Biochemist: A tryptophan sits amid the helices of this site on eukaryotic translation elongation factor 1 epsilon-1. The target reads: MMALRELSSLEKSLGLKNPNKYCTQGDKKVPVLHSNNGPSLVGLVTIATHLVQEAKRPELLGGSAEHKALVQQWLEYRLTKVDGCHKDDIKTILKDLNSYLEDKVYLAGNQFTLADTLMYYGIHHIIVDLAIQEKEKHMNVTRWFDHVQHYTGVRHHLPPVVVLRNRVYTSGHH

The starting minibinder reads: MYEGLPAEELEAALEEELDRGGDPEIVRELAAVMMFKFRKEYGEERYLKYAIRLFEFFEAKAAQ

Predicted starting complex, target first:
Amino acid sequence: MMALRELSSLEKSLGLKNPNKYCTQGDKKVPVLHSNNGPSLVGLVTIATHLVQEAKRPELLGGSAEHKALVQQWLEYRLTKVDGCHKDDIKTILKDLNSYLEDKVYLAGNQFTLADTLMYYGIHHIIVDLAIQEKEKHMNVTRWFDHVQHYTGVRHHLPPVVVLRNRVYTSGHH
Amino acid sequence: MYEGLPAEELEAALEEELDRGGDPEIVRELAAVMMFKFRKEYGEERYLKYAIRLFEFFEAKAAQ
Repeated sequence: MMALRELSSLEKSLGLKNPNKYCTQGDKKVPVLHSNNGPSLVGLVTIATHLVQEAKRPELLGGSAEHKALVQQWLEYRLTKVDGCHKDDIKTILKDLNSYLEDKVYLAGNQFTLADTLMYYGIHHIIVDLAIQEKEKHMNVTRWFDHVQHYTGVRHHLPPVVVLRNRVYTSGHH
Repeated sequence: MYEGLPAEELEAALEEELDRGGDPEIVRELAAVMMFKFRKEYGEERYLKYAIRLFEFFEAKAAQ
């Protein structure tokens, strides 16, 4: 997903009414937010963090020092492992996320945070292309993804991903 | 790269990099692997100590 569209979707998710002007720099098309009143912000996580603060939603960055540290680790994981990952890396990413999410509703702690939004945006292109059997193999990621895509305001421009949890075919609710 | 290492070796490698103010890219790779394997083996509380140190490491690097 293009970083500029992702940031626009994040603005709408946060209820920000004055759209920012973004550009990109370098071969990796790193997003840049220029400001008439201050220094430019470079990078998806830096800009997204700024937008959360501009929207006065600091709880999305974590409440306690520990929670903030966990949120930050997920944001770094998005940039380090998810962005620009090779085809072979996708299987590892899904396996790790699926194992991690077995007993969790959200990525960082017991609350929805920016980590959930940015990870959802970051793996949407992976999940949309998964066959039904692969979605079933990664049930925890799929459940989490479906929850986030229906979270108020998050999905915006992204097409919804159909999650087939047909109880008729999986009788007994496992 | 680091995905094959035992959790003890990942911990030792991360400790060394953090103590010497090492390469942020190496620290990011170690942190990503520790996020899953280490947490599973040693638990959330022990991992959380490293999450805090990692947060502080990257804040310090951003200030340079």

Structural biologist: That is the target's W74, which meets M35 and F36 on the binder's second helix. The third helix lies along the target's stretch from E66 to E76. All structures and binding outcomes here are computed, not measured.

Biochemist: Does the binder mutation F36V reduce binding?

Structural biologist: Yes, sharply, in the prediction. F36 rests against the target's W74, Y77, D96, L97 and Y100, while the valine candidate has no reliable placement. Valine is probably too small to fill that largely aromatic pocket.

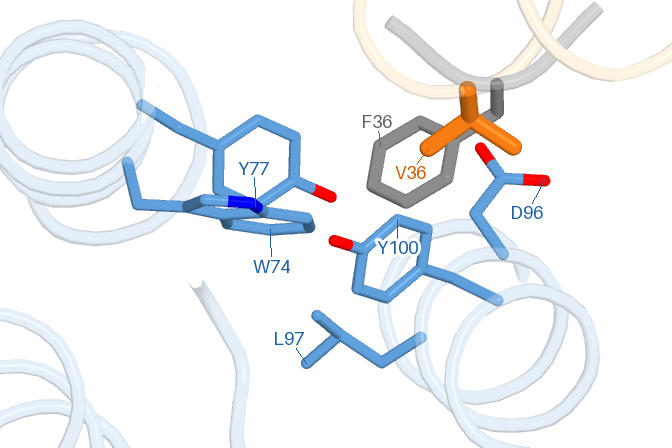
F36V beside target W74, Y77, D96, L97 and Y100, with the old side chain gray, the new orange and target residues blue. Only one of the repeated predictions is pictured each time, with dashes for its possible hydrogen bonds; the discussion ignores those that don't recur across predictions.

Biochemist: Could R28Y weaken the interaction?

Structural biologist: Yes, it likely weakens it greatly. R28 forms a salt bridge with target E76 and leans on T80. Tyrosine cannot supply that charge, and no dependable complex emerges.

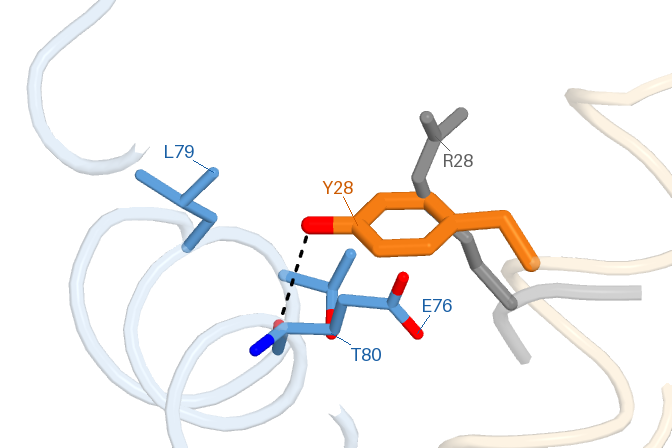
R28Y near target E76, L79 and T80.

Biochemist: Should I expect F55Y to leave binding intact, or change it?

Structural biologist: Expect a change for the better. Either ring lies against target A69 and Q72, though binder F36 now loses touch with target L97. A hydroxyl may suit these partly polar surroundings, but the contacts don't explain the gain. This becomes the working design.

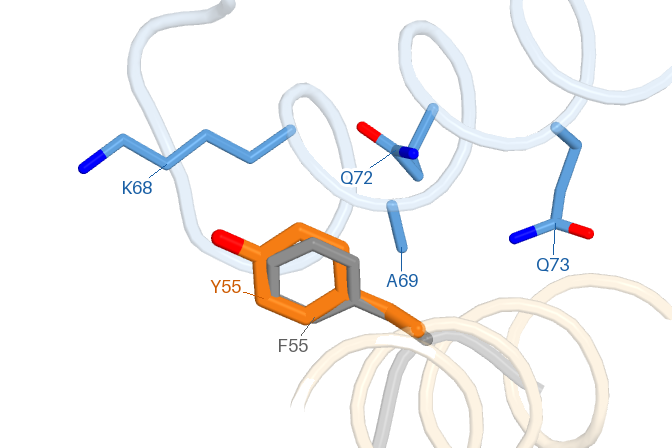
F55Y with target K68, A69, Q72 and Q73.

Biochemist: Is the A13L+F58R candidate worse than the working design?

Structural biologist: No, it is predicted to be better, so both mutations stay. Position 13, in the first helix, makes no lasting target contact either way. F58 merely rests on target E76, whereas arginine forms a salt bridge with it and also reaches Q72. Charge pairing is a plausible cause, but neither mutation appears alone.

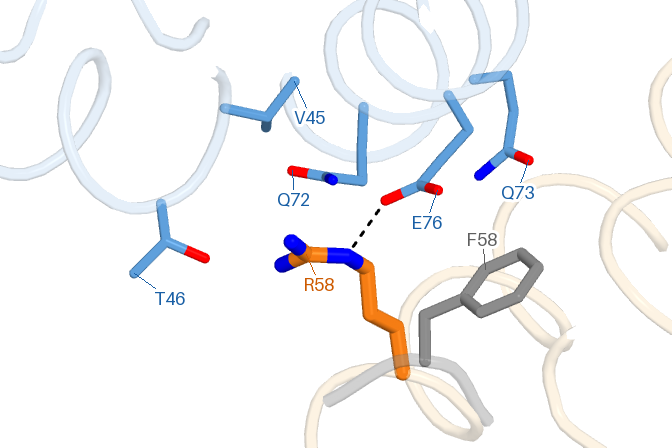
F58R with target Q72, Q73 and E76.

Biochemist: Does M35I+A51I make this a weaker binder?

Structural biologist: Yes, a much weaker one in the model, with no trustworthy arrangement. M35 nestles against target Q73, W74 and Y77, while A51 touches A69 and has a backbone hydrogen bond with Q73. Branched isoleucine could crowd either spot; I cannot separate them.

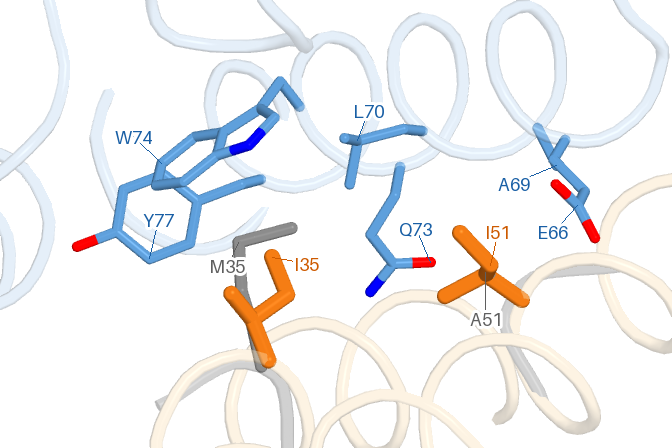
M35I+A51I facing target A69, Q73, W74 and Y77.

Biochemist: Does R28V+E44K reduce binding?

Structural biologist: Yes, the predicted loss is large, and the binder's position becomes uncertain. R28 only grazes target E76 and T80 in this working design, and E44 in the third helix has no persistent partner. Losing arginine may matter again, but so may the charge reversal.

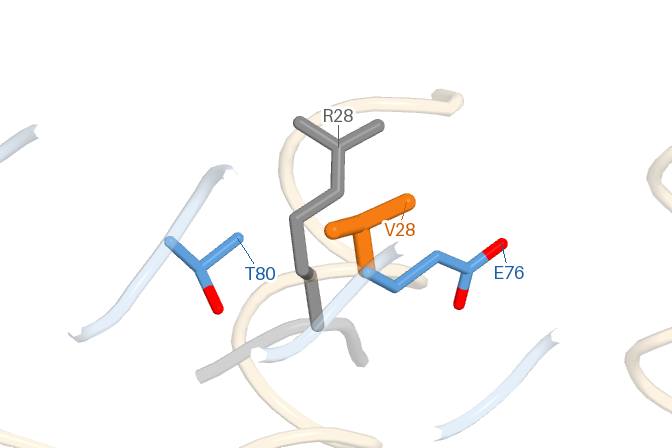
R28V near target E76 and T80.

Biochemist: Could V33N weaken the interaction?

Structural biologist: Unlikely; it should strengthen it. This second-helix valine has no regular target contact, whereas asparagine hydrogen-bonds to target K81. Giving the lysine an acceptor probably explains the gain, and N33 joins the working design.

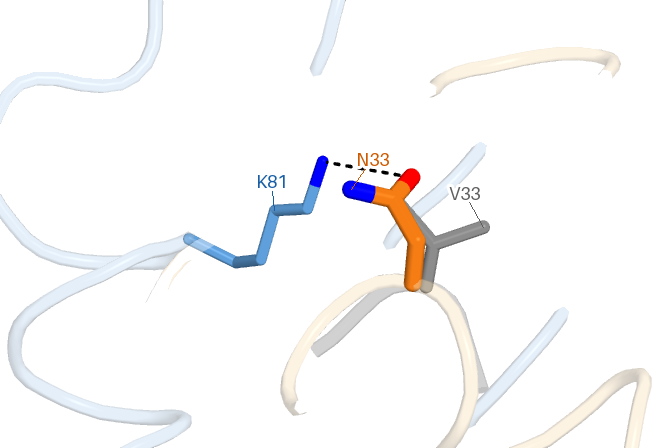
V33N beside target K81.

Biochemist: Should I expect L54A to preserve binding, or change it?

Structural biologist: Expect a large change for the worse. Leucine presses against target Q73, which alanine scarcely reaches. Although binder R28 gains contact with target E76, binder A32, R39 and Y47 lose interactions with target T80, Y100 and L70, respectively. Leucine may help seat both helices.

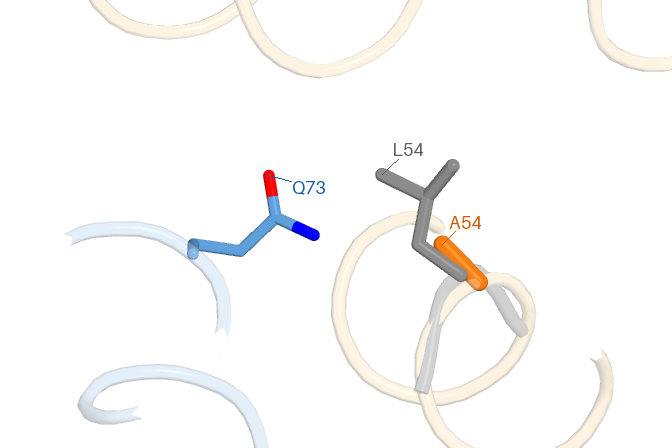
L54A beside target Q73.

Biochemist: Is the I52V candidate worse than the working design?

Structural biologist: No, it is predicted to be equivalent. This third-helix isoleucine just brushes target E66 and A69, and valine settles against E66. The position seems peripheral, and I52 stays.

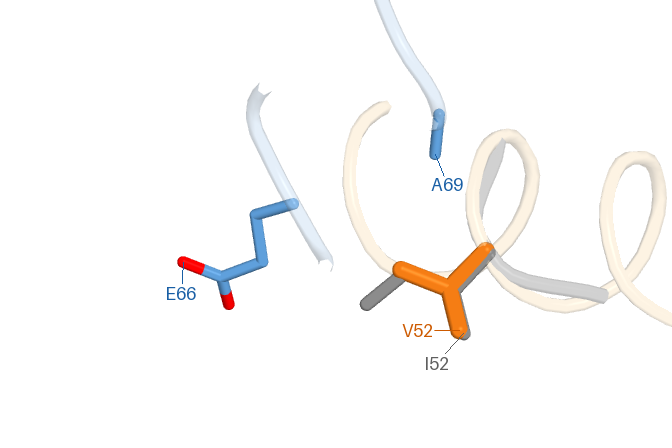
I52V near target E66 and A69.

Biochemist: Does A31S make this a weaker binder?

Structural biologist: No, modelled binding is about unchanged. Alanine on the second helix hardly meets target Q73, while serine hydrogen-bonds to it, as binder Y47 now does. However, binder A51 and L54 lose their interactions with Q73, and R39 its hydrogen bond to target Y100. The trade appears even, and A31 remains.

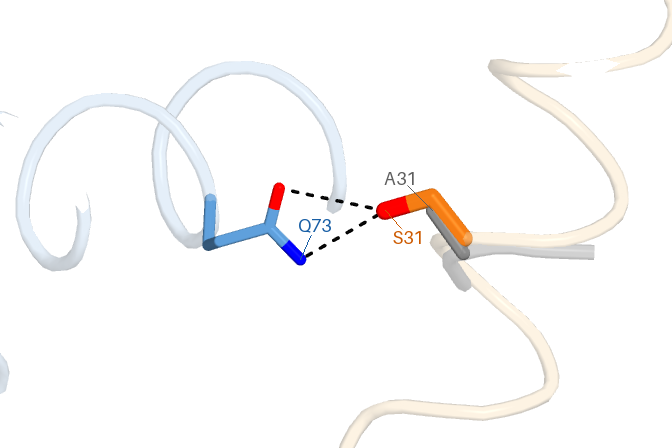
A31S beside target Q73.

Biochemist: Does R39Y reduce binding?

Structural biologist: Yes, it is predicted to fall steeply. R39 lies along target Y100 and hydrogen-bonds to it; with tyrosine, no convincing complex forms. A rigid ring probably cannot reproduce arginine's flexible reach.

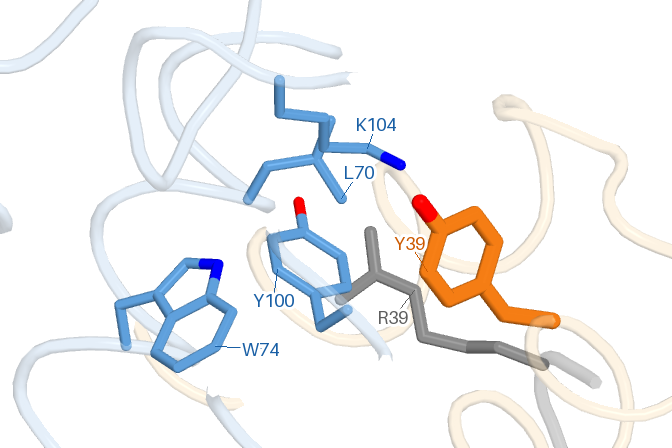
R39Y, laid onto the earlier design's pose, near target L70, W74, Y100 and K104.

Biochemist: Could L30I+L54A weaken the interaction?

Structural biologist: Yes, it likely weakens it. Neither residue at second-helix position 30 steadily touches the target, and A54 again falls short of target Q73. Binder R28 and I52 gain contacts, but R39 and A51 lose their hydrogen bonds. The drop is milder than with L54A alone, for reasons the contacts leave unclear.

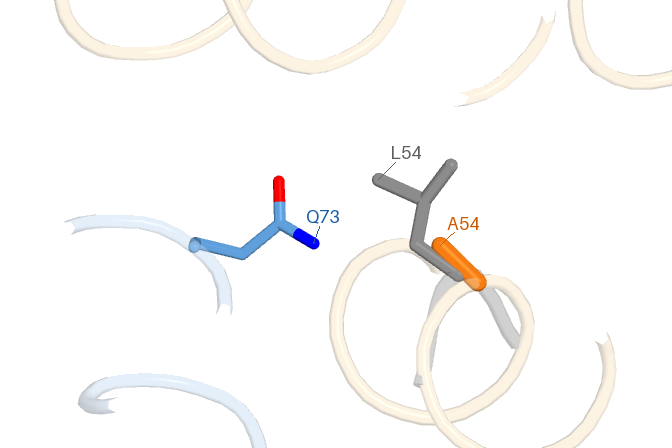
L54A next to target Q73.

Biochemist: Should I expect R28Q+E44K to leave binding intact?

Structural biologist: No, expect it to become far worse, with no credible placement. Here R28 pairs with target E76 and touches T80, while E44 skims Y100. Neutral glutamine cannot keep the salt bridge, though E44K again clouds the cause.

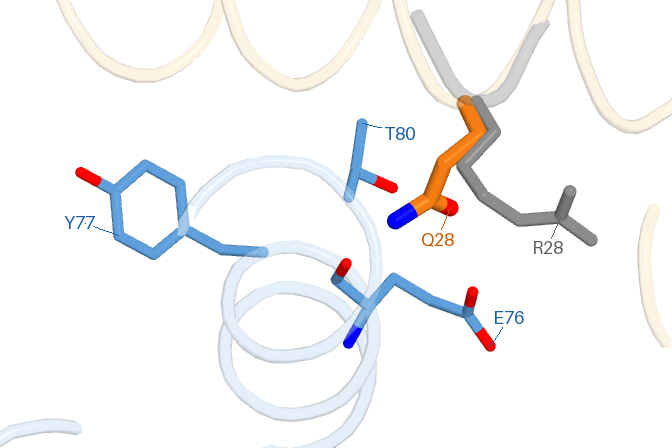
R28Q, laid onto the earlier design's pose, near target E76, Y77 and T80.

Biochemist: Is the A31S+I52V candidate worse than the working design?

Structural biologist: No, the two are equivalent in the prediction. Replacing faint contacts, serine hydrogen-bonds to target Q73 and valine meets E66. Binder Y47 again bonds to Q73, at the same cost to R39, A51 and L54. Neither mutation is kept.

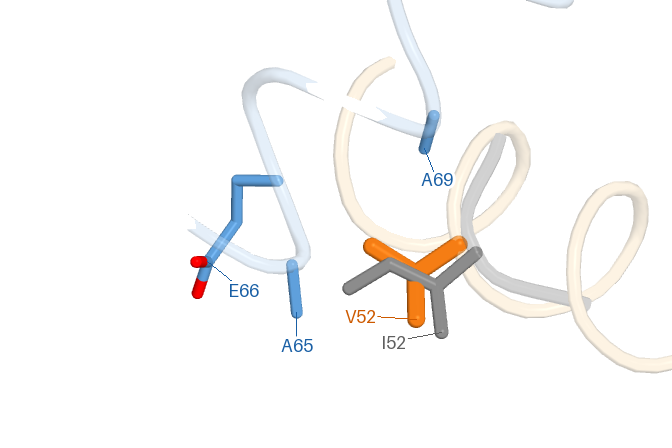
I52V with target A65, E66 and A69.

Biochemist: Does I52M make this a weaker binder?

Structural biologist: No, computed binding stays about level. The longer methionine spreads over target A65, E66 and A69, where isoleucine makes only glancing contact. Extra contact at this edge seems to add little, so I52 remains.

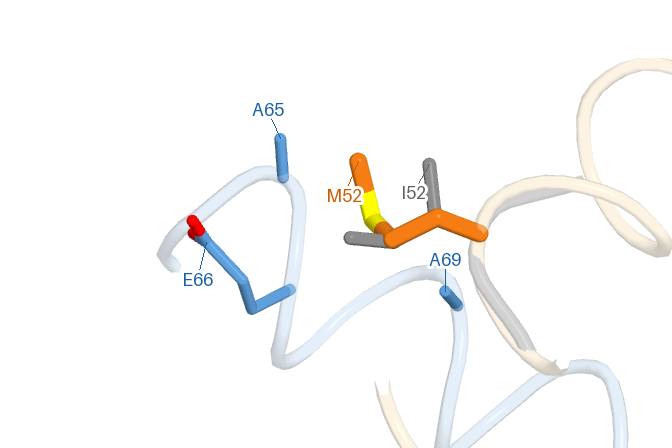
I52M against target A65, E66 and A69.

Biochemist: Does N33E+F36I reduce binding?

Structural biologist: No, predicted binding holds, and the working design stands. Glutamate turns the hydrogen bond with target K81 into a salt bridge. Isoleucine keeps target W74, D96 and Y100 but loses Y77. Binder K40 and R58 gain hydrogen bonds to target S99 and Q72, while R58 loses its salt bridge. Isoleucine may fill the pocket better than valine, or N33E and the earlier mutations may compensate.

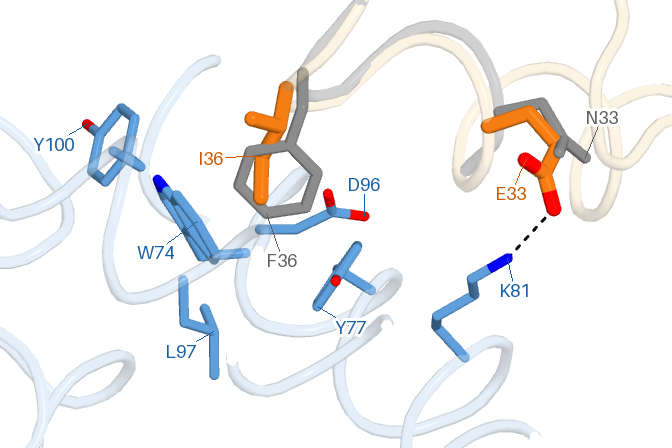
N33E+F36I with target W74, Y77, K81, D96 and Y100.

Biochemist: Which design comes out best overall?

Structural biologist: The one carrying A13L+V33N+F55Y+F58R, with a confidently modelled interface and predicted binding far better than at the start. It reads: MYEGLPAEELEALLEEELDRGGDPEIVRELAANMMFKFRKEYGEERYLKYAIRLYEFREAKAAQ

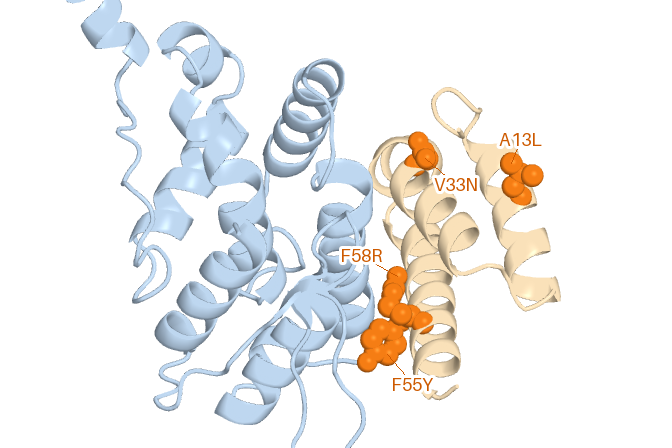
The final complex, with the target pale blue, the binder pale orange and side chains differing from the start as orange spheres.

Biochemist: What does this target want from a binder?

Structural biologist: The predictions favor substantial hydrophobic side chains at binder positions 35 and 36, against target W74 and Y77, and arginine at 39 along Y100. On the third helix, they favor leucine at 54 against target Q73 and tyrosine at 55 over A69 and Q72, with Y47 and L48 covering L70. Around that core, the best design sets arginines at 28 and 58 beside target E76, and a hydrogen-bond acceptor at 33 facing K81.

Binder positions 31 and 52 tolerate modest changes without predicted gain. The models argue against valine at 36, alanine at 54, tyrosine at 39, paired isoleucines at 35 and 51, and giving up R28, although only its tyrosine replacement appears alone.